Scientist: A loop methionine on Protein GlxC, from Alphaproteobacteria, lies right under the first helix of a 63-residue minibinder.

The target sequence is: MQTIDMATTALRDLNATLQAQAEATNQTAWEIVNPKGSHAIAVGLDAPIEVTVKGSTGYYCAGMNKQATITVNGSVGPGVAENMMSGTVIIDGDASQYAGATGHGGTLIIKGNASSRCGISMKGIDIIVHGNVGHMSAFMAQSGNLVVCGDAGDALGDSIYEARLFVRGSVKSLGADCIEKEMRPEHIALLADLLERGGCDAKPEEFKRYGSARQLYNFNIDNAY

The starting binder is: VIISFDEMRKLSIKFLQETDDPEPFDKLREIKLEIYIHEMKGDKKGKEKAFKKFLEFVKEVLA

Here is the predicted structure of the unmutated complex.
């Protein structure tokens, strides 16, 4: 375990140290103390390291993650795990707006509530929220999964494509093109796996599934441009 | 001009380390969302314009 104290280490140096870790690093466990709401903590990591942030963070925490497991013992500002490609981000507290926005893979776990626009334009990320999500969550979601163990706000899944939304609680309203869909055996199995990975103490039969009203059989998302 | 997602990621990492203000983070997100929206629609011209916005914005901040 190596500890980095942000009272004596600037953000740029902190991130450079974590970003410099190689795939075969033997320094796999990192602890960040005194984050004090700083923005952009642990962005752009690309090694199978475990980072624990001991406190609350500001904007864009753990953004663009690859491979790393980043745990925040606190709450996070807007854009946590934005544009994640792989790995795992775990938030012990609440997340602000845009949690997991544009994620292409990996797993984001929020043990508290997420605010508005959780998972917008997601394309393959799995997001598990133990609490509630706010207005316009999963807006334009292309693929991936959003699991809400609490309630969802207005306009859930507006303009949704092939993403799957699972909500245990109430949904204030559905967005355009988003409808309740049948919970099939494959969805029950998927949801059970997501709930286990997310550590959410809920059962698949407590949930409803939501998704696109459209037939999206030929939709092809090419990310090799 | 279209760049790869890996190139966009590398530039975004440099960008995020050069600013402490919330507004540039919000602007970066808006541009990236525009890119993904055009990609989802198969709109190559719109995607190219959005990538140009991304490059101009990031380069201004990194200059």
């Amino acid at each position: 375990m190596q500890t980095i104290d942000m009272a004596t280490t600037a953000l740029r140096d902190l991130n450079a140290t974590l970003q410099a870790q190689a795939e075969a690093t033997n320094q796999t466990a990192w602890e960040i103390v005194n984050p004090k709401g700083s923005h952009a903590i642990a962005v752009g990591l690309d090694a199978p390291i475990e980072v624990t942030v001991k406190g609350s963070t500001g904007y864009y925490c753990a953004g663009m993650n690859k491979q790393a497991t980043i745990t925040v013992n606190g709450s996070v500002g807007p854009g946590v795990a934005e544009n994640m490609m792989s790995g795992t981000v775990i938030i012990d507290g609440d997340a602000s707006q845009y949690a997991g926005a544009t994620g292409h893979g990996g797993t984001l776990i929020i043990k508290g509530n997420a605010s508005s626009r959780c998972g917008i334009s997601m394309k393959g990320i799995d997001i598990i929220v133990h609490g509630n999500v706010g207005h316009m969550s999963a807006f334009m979601a292309q693929s991936g999964n959003l699991v809400v163990c609490g309630d969802a706000g207005d306009a859930l899944g507006d303009s949704i494509y092939e993403a799957r939304l699972f909500v245990r609680g109430s949904v204030k309203s559905l967005g355009a093109d988003c409808i309740e869909k049948e919970m099939r055996p494959e969805h029950i199995a998927l949801l059970a796996d997501l709930l286990e990975r997310g550590g959410c103490d809920a059962k698949p039969e407590e949930f409803k599934r939501y998704g696109s009203a459209r037939q999206l059989y030929n939709f092809n998302i090419d990310n090799a441009y | 001009v279209i760049i790869s997602f890996d190139e966009m990621r590398k530039l975004s990492i440099k960008f995020l380390q050069e600013t402490d203000d919330p507004e540039p983070f919000d602007k970066l997100r808006e541009i990236k969302l525009e890119i993904y929206i055009h990609e989802m629609k198969g709109d190559k011209k719109g995607k190219e314009k959005a990538f140009k916005k991304f490059l101009e914005f990031v380069k201004e901040v990194l200059a």

How do they meet?

Colleague: That methionine is the target's Met64, and binder residues Arg9, Ser12, Ile13 and Leu16 gather around it. The binder's second helix runs from target Tyr59 past Glu82 and Asn83 to Met140. These structures and all the binding effects, however plausible, are computed rather than measured. Each design is compared with the template, meaning the best design so far.

Scientist: Does R9E+L16R disrupt the starting binder's association with the target?

Colleague: Yes, association is predicted to be severely disrupted. In the template, Arg9 hydrogen-bonds to the backbone of target Gly44, Leu45 and Met64, while Leu16 rests on target Val43, Tyr60 and Met64. The variant cannot be placed reliably. Glutamate cannot donate those hydrogen bonds, and arginine brings charge to a greasy patch, so either substitution could be responsible.

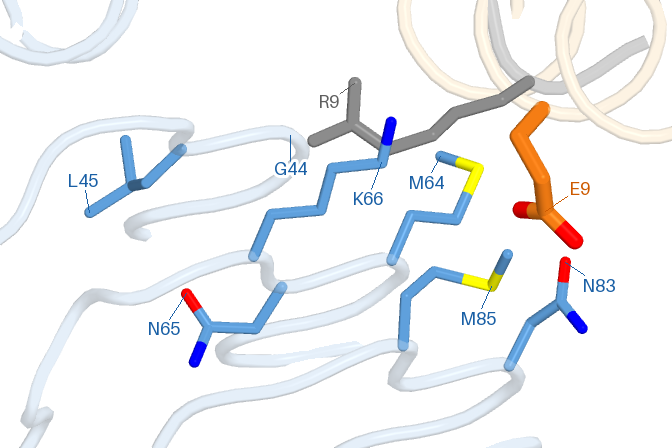
R9E overlaid on the template's pose near target Gly44, Leu45, Met64 and Lys66, with the old side chain gray, the new one orange and target residues blue. Dashes in these pictures mark polar contacts in a single prediction; the discussion ignores those that don't recur across predictions.

Scientist: Is Q17N+F57L likely to gain or lose affinity?

Colleague: Likely neither; predicted affinity holds, and the template stays. The shorter amide at binder position 17 still hydrogen-bonds to target Gln19. Position 57, in the third helix, makes no lasting target contact with either side chain.

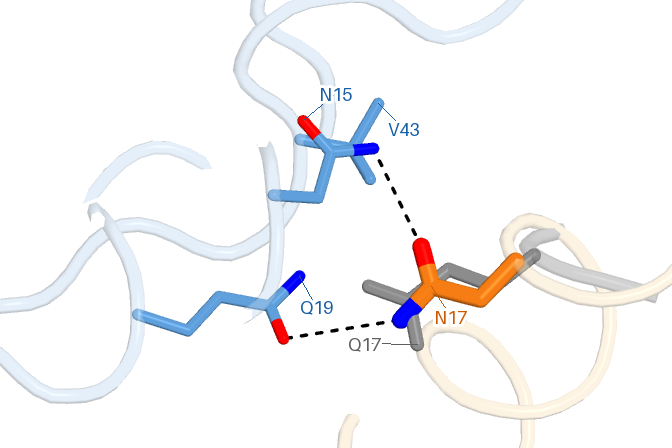
Q17N with target Asn15, Gln19 and Val43.

Scientist: What is the impact of D20S+F25L on binding strength?

Colleague: Predicted binding strength increases, and this becomes the template. In the binder's loop, Asp20 only grazes target His39, whereas serine settles against it. In the second helix, Phe25 lies on target His39 and Tyr59, while leucine meets Tyr60 and makes a backbone hydrogen bond to it. Binder Pro22 also reaches target His39 and binder Lys32 bonds to target Asn83, though the bond to target Gln19 goes. Smaller side chains may allow a closer fit, but neither substitution is isolated.

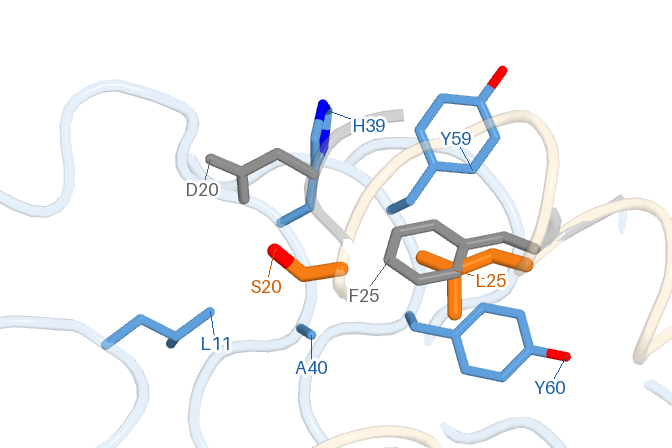
D20S+F25L with target His39, Tyr59 and Tyr60.

Scientist: Does I37Q disrupt association?

Colleague: No, modelled association is promoted, and the substitution is carried forward. Binder Ile37 leans on target Met140. Glutamine keeps that contact and adds a hydrogen bond to target Ser121, although binder Asp6 loses its salt bridge to target Lys66. This spot seems to suit a carbon stem with a polar tip.

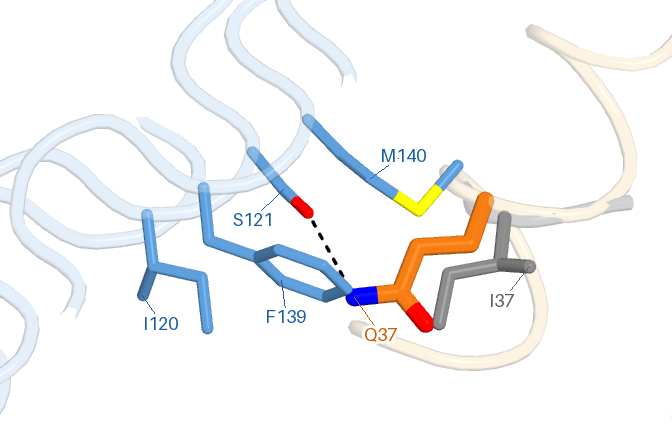
I37Q with target Ile120, Ser121, Phe139 and Met140.

Scientist: Would R29N+M40W gain or lose affinity?

Colleague: It is predicted to lose a great deal. Binder Arg29 forms a salt bridge with target Glu82 and lies against Tyr98; asparagine gives up both and touches Tyr60, while binder Lys32 takes over the bridge. Tryptophan at 40 keeps methionine's contacts with target Met140, Gln142 and Tyr161 and adds Ser159. Poorer packing at 29 or excess bulk at 40 could explain the loss.

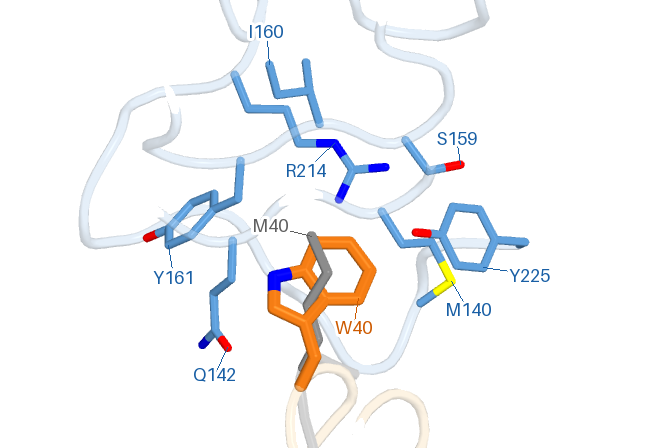
M40W with target Met140, Gln142, Ser159 and Tyr161.

Scientist: How does R29L+K32R affect binding strength?

Colleague: Computed binding strength increases, giving a new template. Binder Leu29 gives up arginine's salt bridge but nestles among target Tyr59, Tyr60, Pro78, Gly79, Glu82 and Tyr98. Binder Arg32 keeps lysine's hydrogen bond to target Asn83, pairs with Glu82 and reaches Met64. The substitutions plausibly work together, one filling a tyrosine-lined hollow while the other supplies the charge.

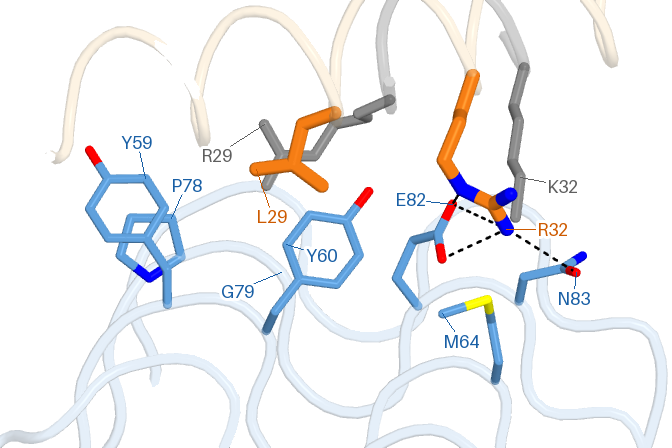
R29L+K32R with target Tyr59, Tyr60, Met64, Pro78, Glu82 and Asn83.

Scientist: Does L25K+L28Y disrupt association?

Colleague: Yes, the prediction is a large disruption. In this template, Leu25 sits on target His39 and Tyr59, and binder Leu28 on target Tyr60. The replacements keep those partners, and lysine adds Tyr60, so the local contacts don't explain it. Elsewhere, binder Leu16 leaves target Ala40 and Val43, and binder Leu29 leaves target Tyr59. Added charge or bulk may unsettle the neighboring packing.

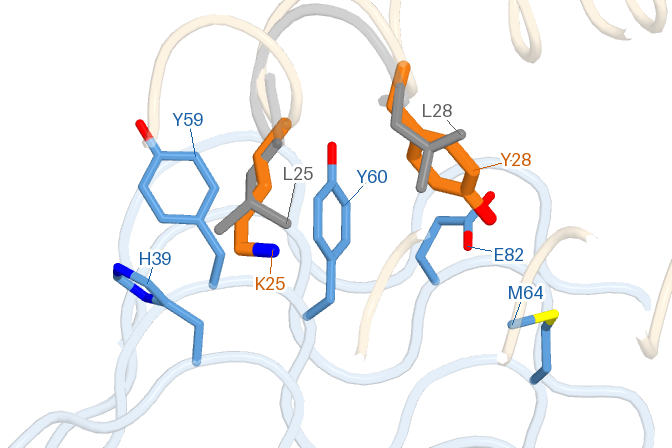
L25K+L28Y with target His39, Tyr59 and Tyr60.

Scientist: Assess whether E18D gains or loses affinity.

Colleague: Probably neither; affinity is expected to hold. Binder Glu18 forms a salt bridge with target Arg12, and aspartate preserves it despite being a carbon shorter. The template keeps glutamate.

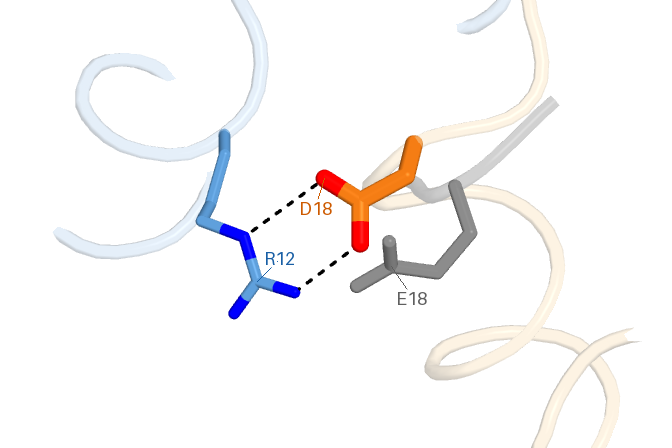
E18D with target Arg12.

Scientist: Identify the impact of Q17N+M40E on binding strength.

Colleague: Predicted strength is essentially unaffected, so neither is adopted. Binder Asn17 hydrogen-bonds to target Asn15 as well as Gln19. Binder Met40 touches target Ser121, Lys123 and Gln142 in this template; glutamate loses Lys123 but adds a hydrogen bond to Ser121. Binder Asp26 also loses its bond to target Tyr59, so small gains and losses may cancel.

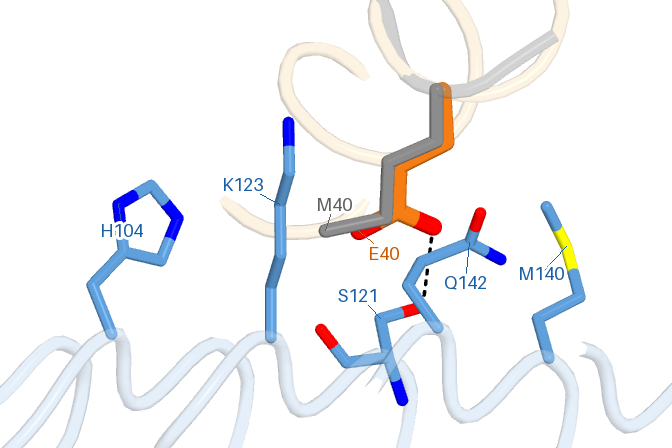
M40E with target Ser121, Lys123 and Gln142.

Scientist: Is association disrupted by E18K+D26S?

Colleague: No, modelled association is about the same, and the template stands. Lysine at 18 abandons the salt bridge to target Arg12. Serine at 26 only brushes target Tyr59, where aspartate both rests and hydrogen-bonds. These polar links seem dispensable, perhaps because water satisfies the same groups nearly as well.

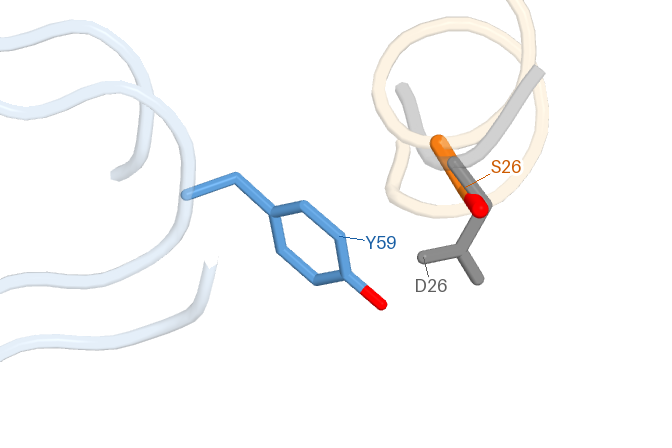
D26S with target Tyr59.

Scientist: Is E18R+L28S likely to gain or lose affinity?

Colleague: Likely to lose it, by a wide predicted margin. Binder position 18 again parts from target Arg12, and serine at 28 loses leucine's contact with target Tyr60. Since a positive charge at 18 is tolerated in the lysine design, suspicion falls on removing Leu28, although that substitution is not tested alone.

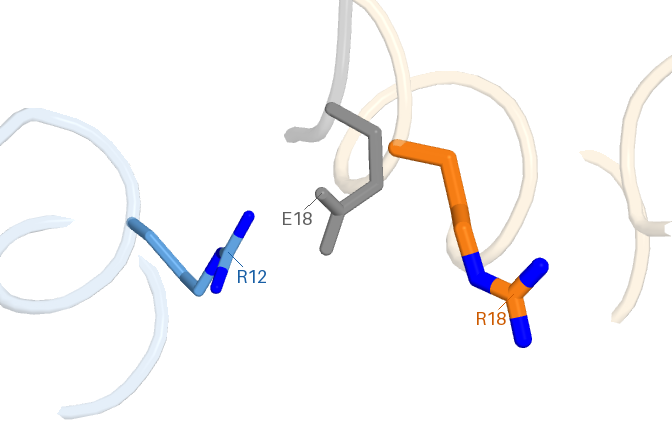
E18R with target Arg12.

Scientist: What does E30N do to binding strength?

Colleague: Computed strength is about the same. Binder Glu30 hardly reaches target Tyr98, and asparagine forms a hydrogen bond with it. Meanwhile binder Leu29 slips from target Tyr59 and Pro78, which may offset the new bond. The template keeps Glu30.

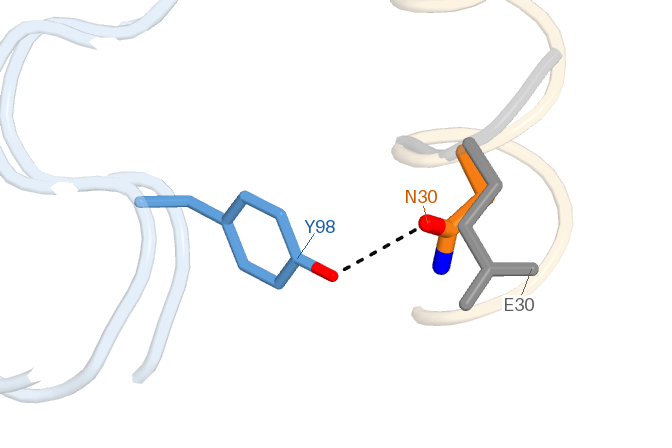
E30N with target Tyr98.

Scientist: Does L33H+M40R disrupt association?

Colleague: Yes, association is predicted to weaken. Histidine at 33 retains leucine's contact with target Ile120, adds Phe139 and hydrogen-bonds to Ser121, while binder Gln37 loses its own bond to that serine. Arginine at 40 leaves target Ser121 and Lys123 for Met140 and the backbone of Ser159. Histidine may be competing with glutamine, but the arginine could matter just as much.

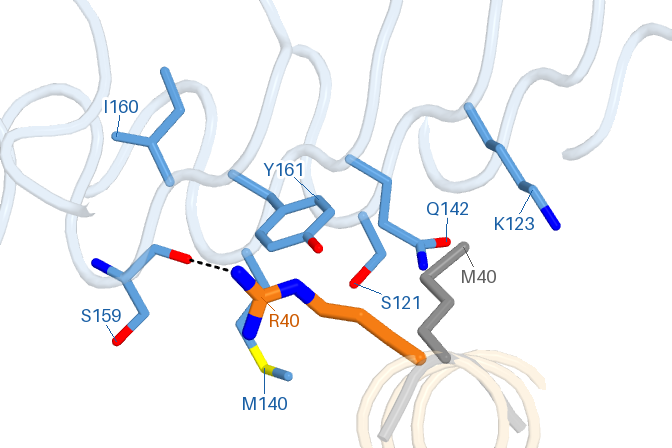
M40R with target Ser121, Lys123, Met140, Gln142 and Ser159.

Scientist: Should D26E gain or lose affinity?

Colleague: Likely neither; modelled affinity holds. Glutamate at binder position 26 lies against target Tyr59 and hydrogen-bonds to it, just as aspartate does. The extra length brings no new partner, and the template is unchanged.

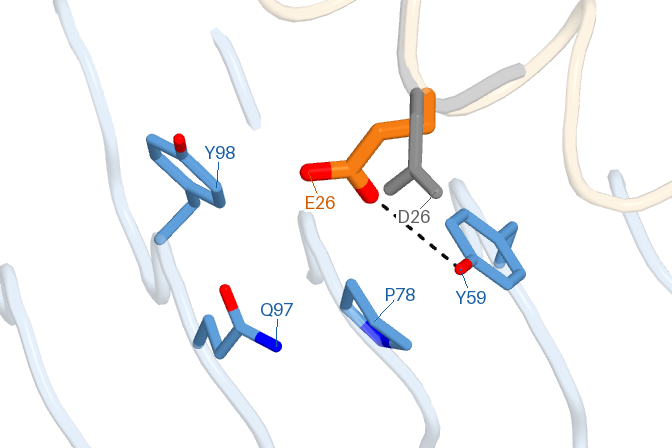
D26E with target Tyr59, Pro78, Gln97 and Tyr98.

Scientist: What is the effect of L29H+R32Y on binding strength?

Colleague: Predicted binding strength decreases. Histidine at 29 hydrogen-bonds to target Glu82 and still touches Tyr98, but lacks leucine's contacts with Tyr59, Tyr60, Pro78 and Gly79. Tyrosine at 32 rests on target Met64 and Asn83 without arginine's salt bridge or hydrogen bond. The first helix also sheds some contacts. Lost packing and lost charge pairing may both contribute.

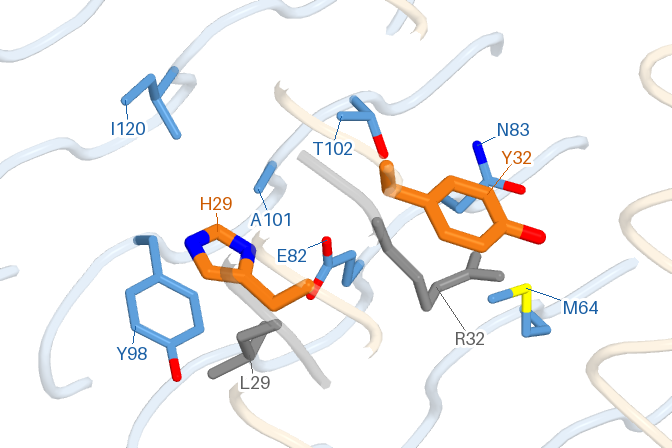
L29H+R32Y with target Met64, Glu82, Asn83 and Tyr98.

Scientist: Does Q17N alone disrupt association?

Colleague: No, association is expected to be largely unaffected. Binder Gln17 touches target Asn15 and hydrogen-bonds to Gln19, whereas asparagine bonds to Asn15. That looks like an even exchange, and glutamine stays.

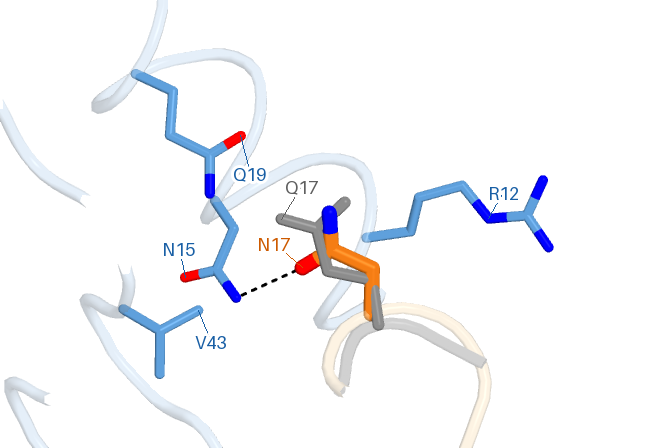
Q17N with target Arg12, Asn15, Gln19 and Val43.

Scientist: Would R9G+R32E gain or lose affinity?

Colleague: A large loss is predicted, with no dependable bound arrangement. Glycine removes the binder's Arg9 side chain, which bonds to the backbone of target Gly44, Leu45 and Met64, and may also loosen the helix. Glutamate at 32 would put a negative charge beside target Glu82, where arginine forms a salt bridge. Either change might suffice.

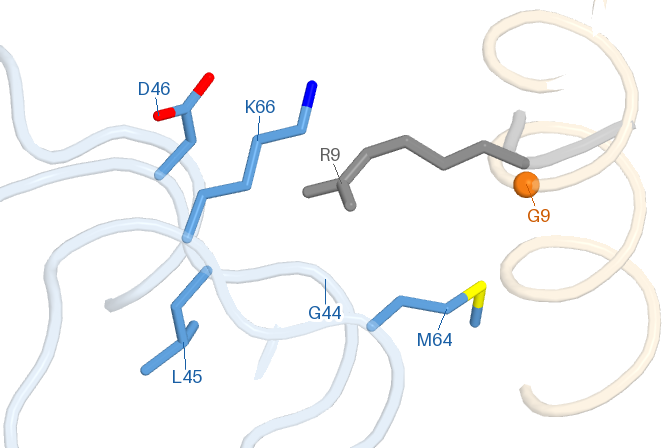
R9G overlaid on the template's pose near target Gly44, Leu45, Met64 and Lys66.

Scientist: Which design comes out best overall?

Colleague: The one carrying D20S+F25L+R29L+K32R+I37Q. It is predicted to bind far better than the starting binder, and its interface is modelled with confidence.

Its sequence is: VIISFDEMRKLSIKFLQETSDPEPLDKLLEIRLEIYQHEMKGDKKGKEKAFKKFLEFVKEVLA

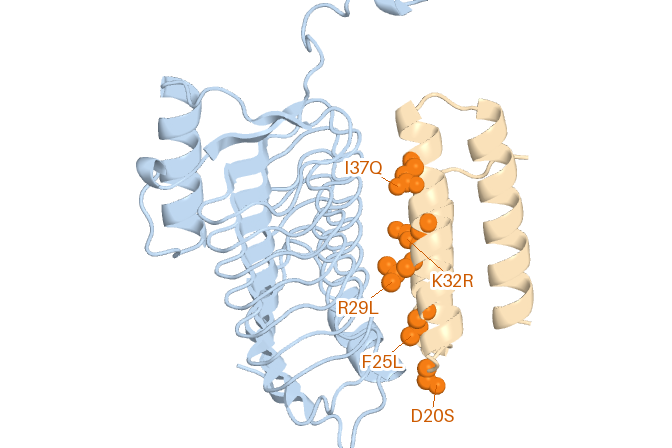
The whole final complex, with the target pale blue, the binder pale orange and the side chains that differ from the start as orange spheres.

Scientist: So what does this target want from a binder?

Colleague: The predictions favor leucines at binder positions 25, 28 and 29, covering the surface around target Tyr59 and Tyr60, with arginine at 32 to engage target Glu82 and Asn83. Further along, they favor glutamine at 37, which touches target Met140 and bonds to Ser121. That is the only gain traced to a single substitution; the others, including serine at 20, come in pairs.

On the first helix, they favor keeping Arg9 as a hydrogen-bond donor to the target's backbone, even with the like charge of target Lys66 nearby, and a nonpolar side chain at 16. Binder Tyr36 also bonds to target Asn83, but is never varied.

Scientist: And what should a designer avoid?

Colleague: Predicted binding suffers in designs that put charge at binder positions 16 or 25, serine or tyrosine at 28, asparagine or histidine at 29, histidine at 33, or tryptophan or arginine at 40. It also suffers in those that strip the positive charge from 9 or 32. These all come from paired substitutions, so individual blame is uncertain. Positions 17, 18, 26 and 30 look more forgiving: polar contacts there can come and go with little predicted effect, so an extra hydrogen bond is not in itself a sign of a better design.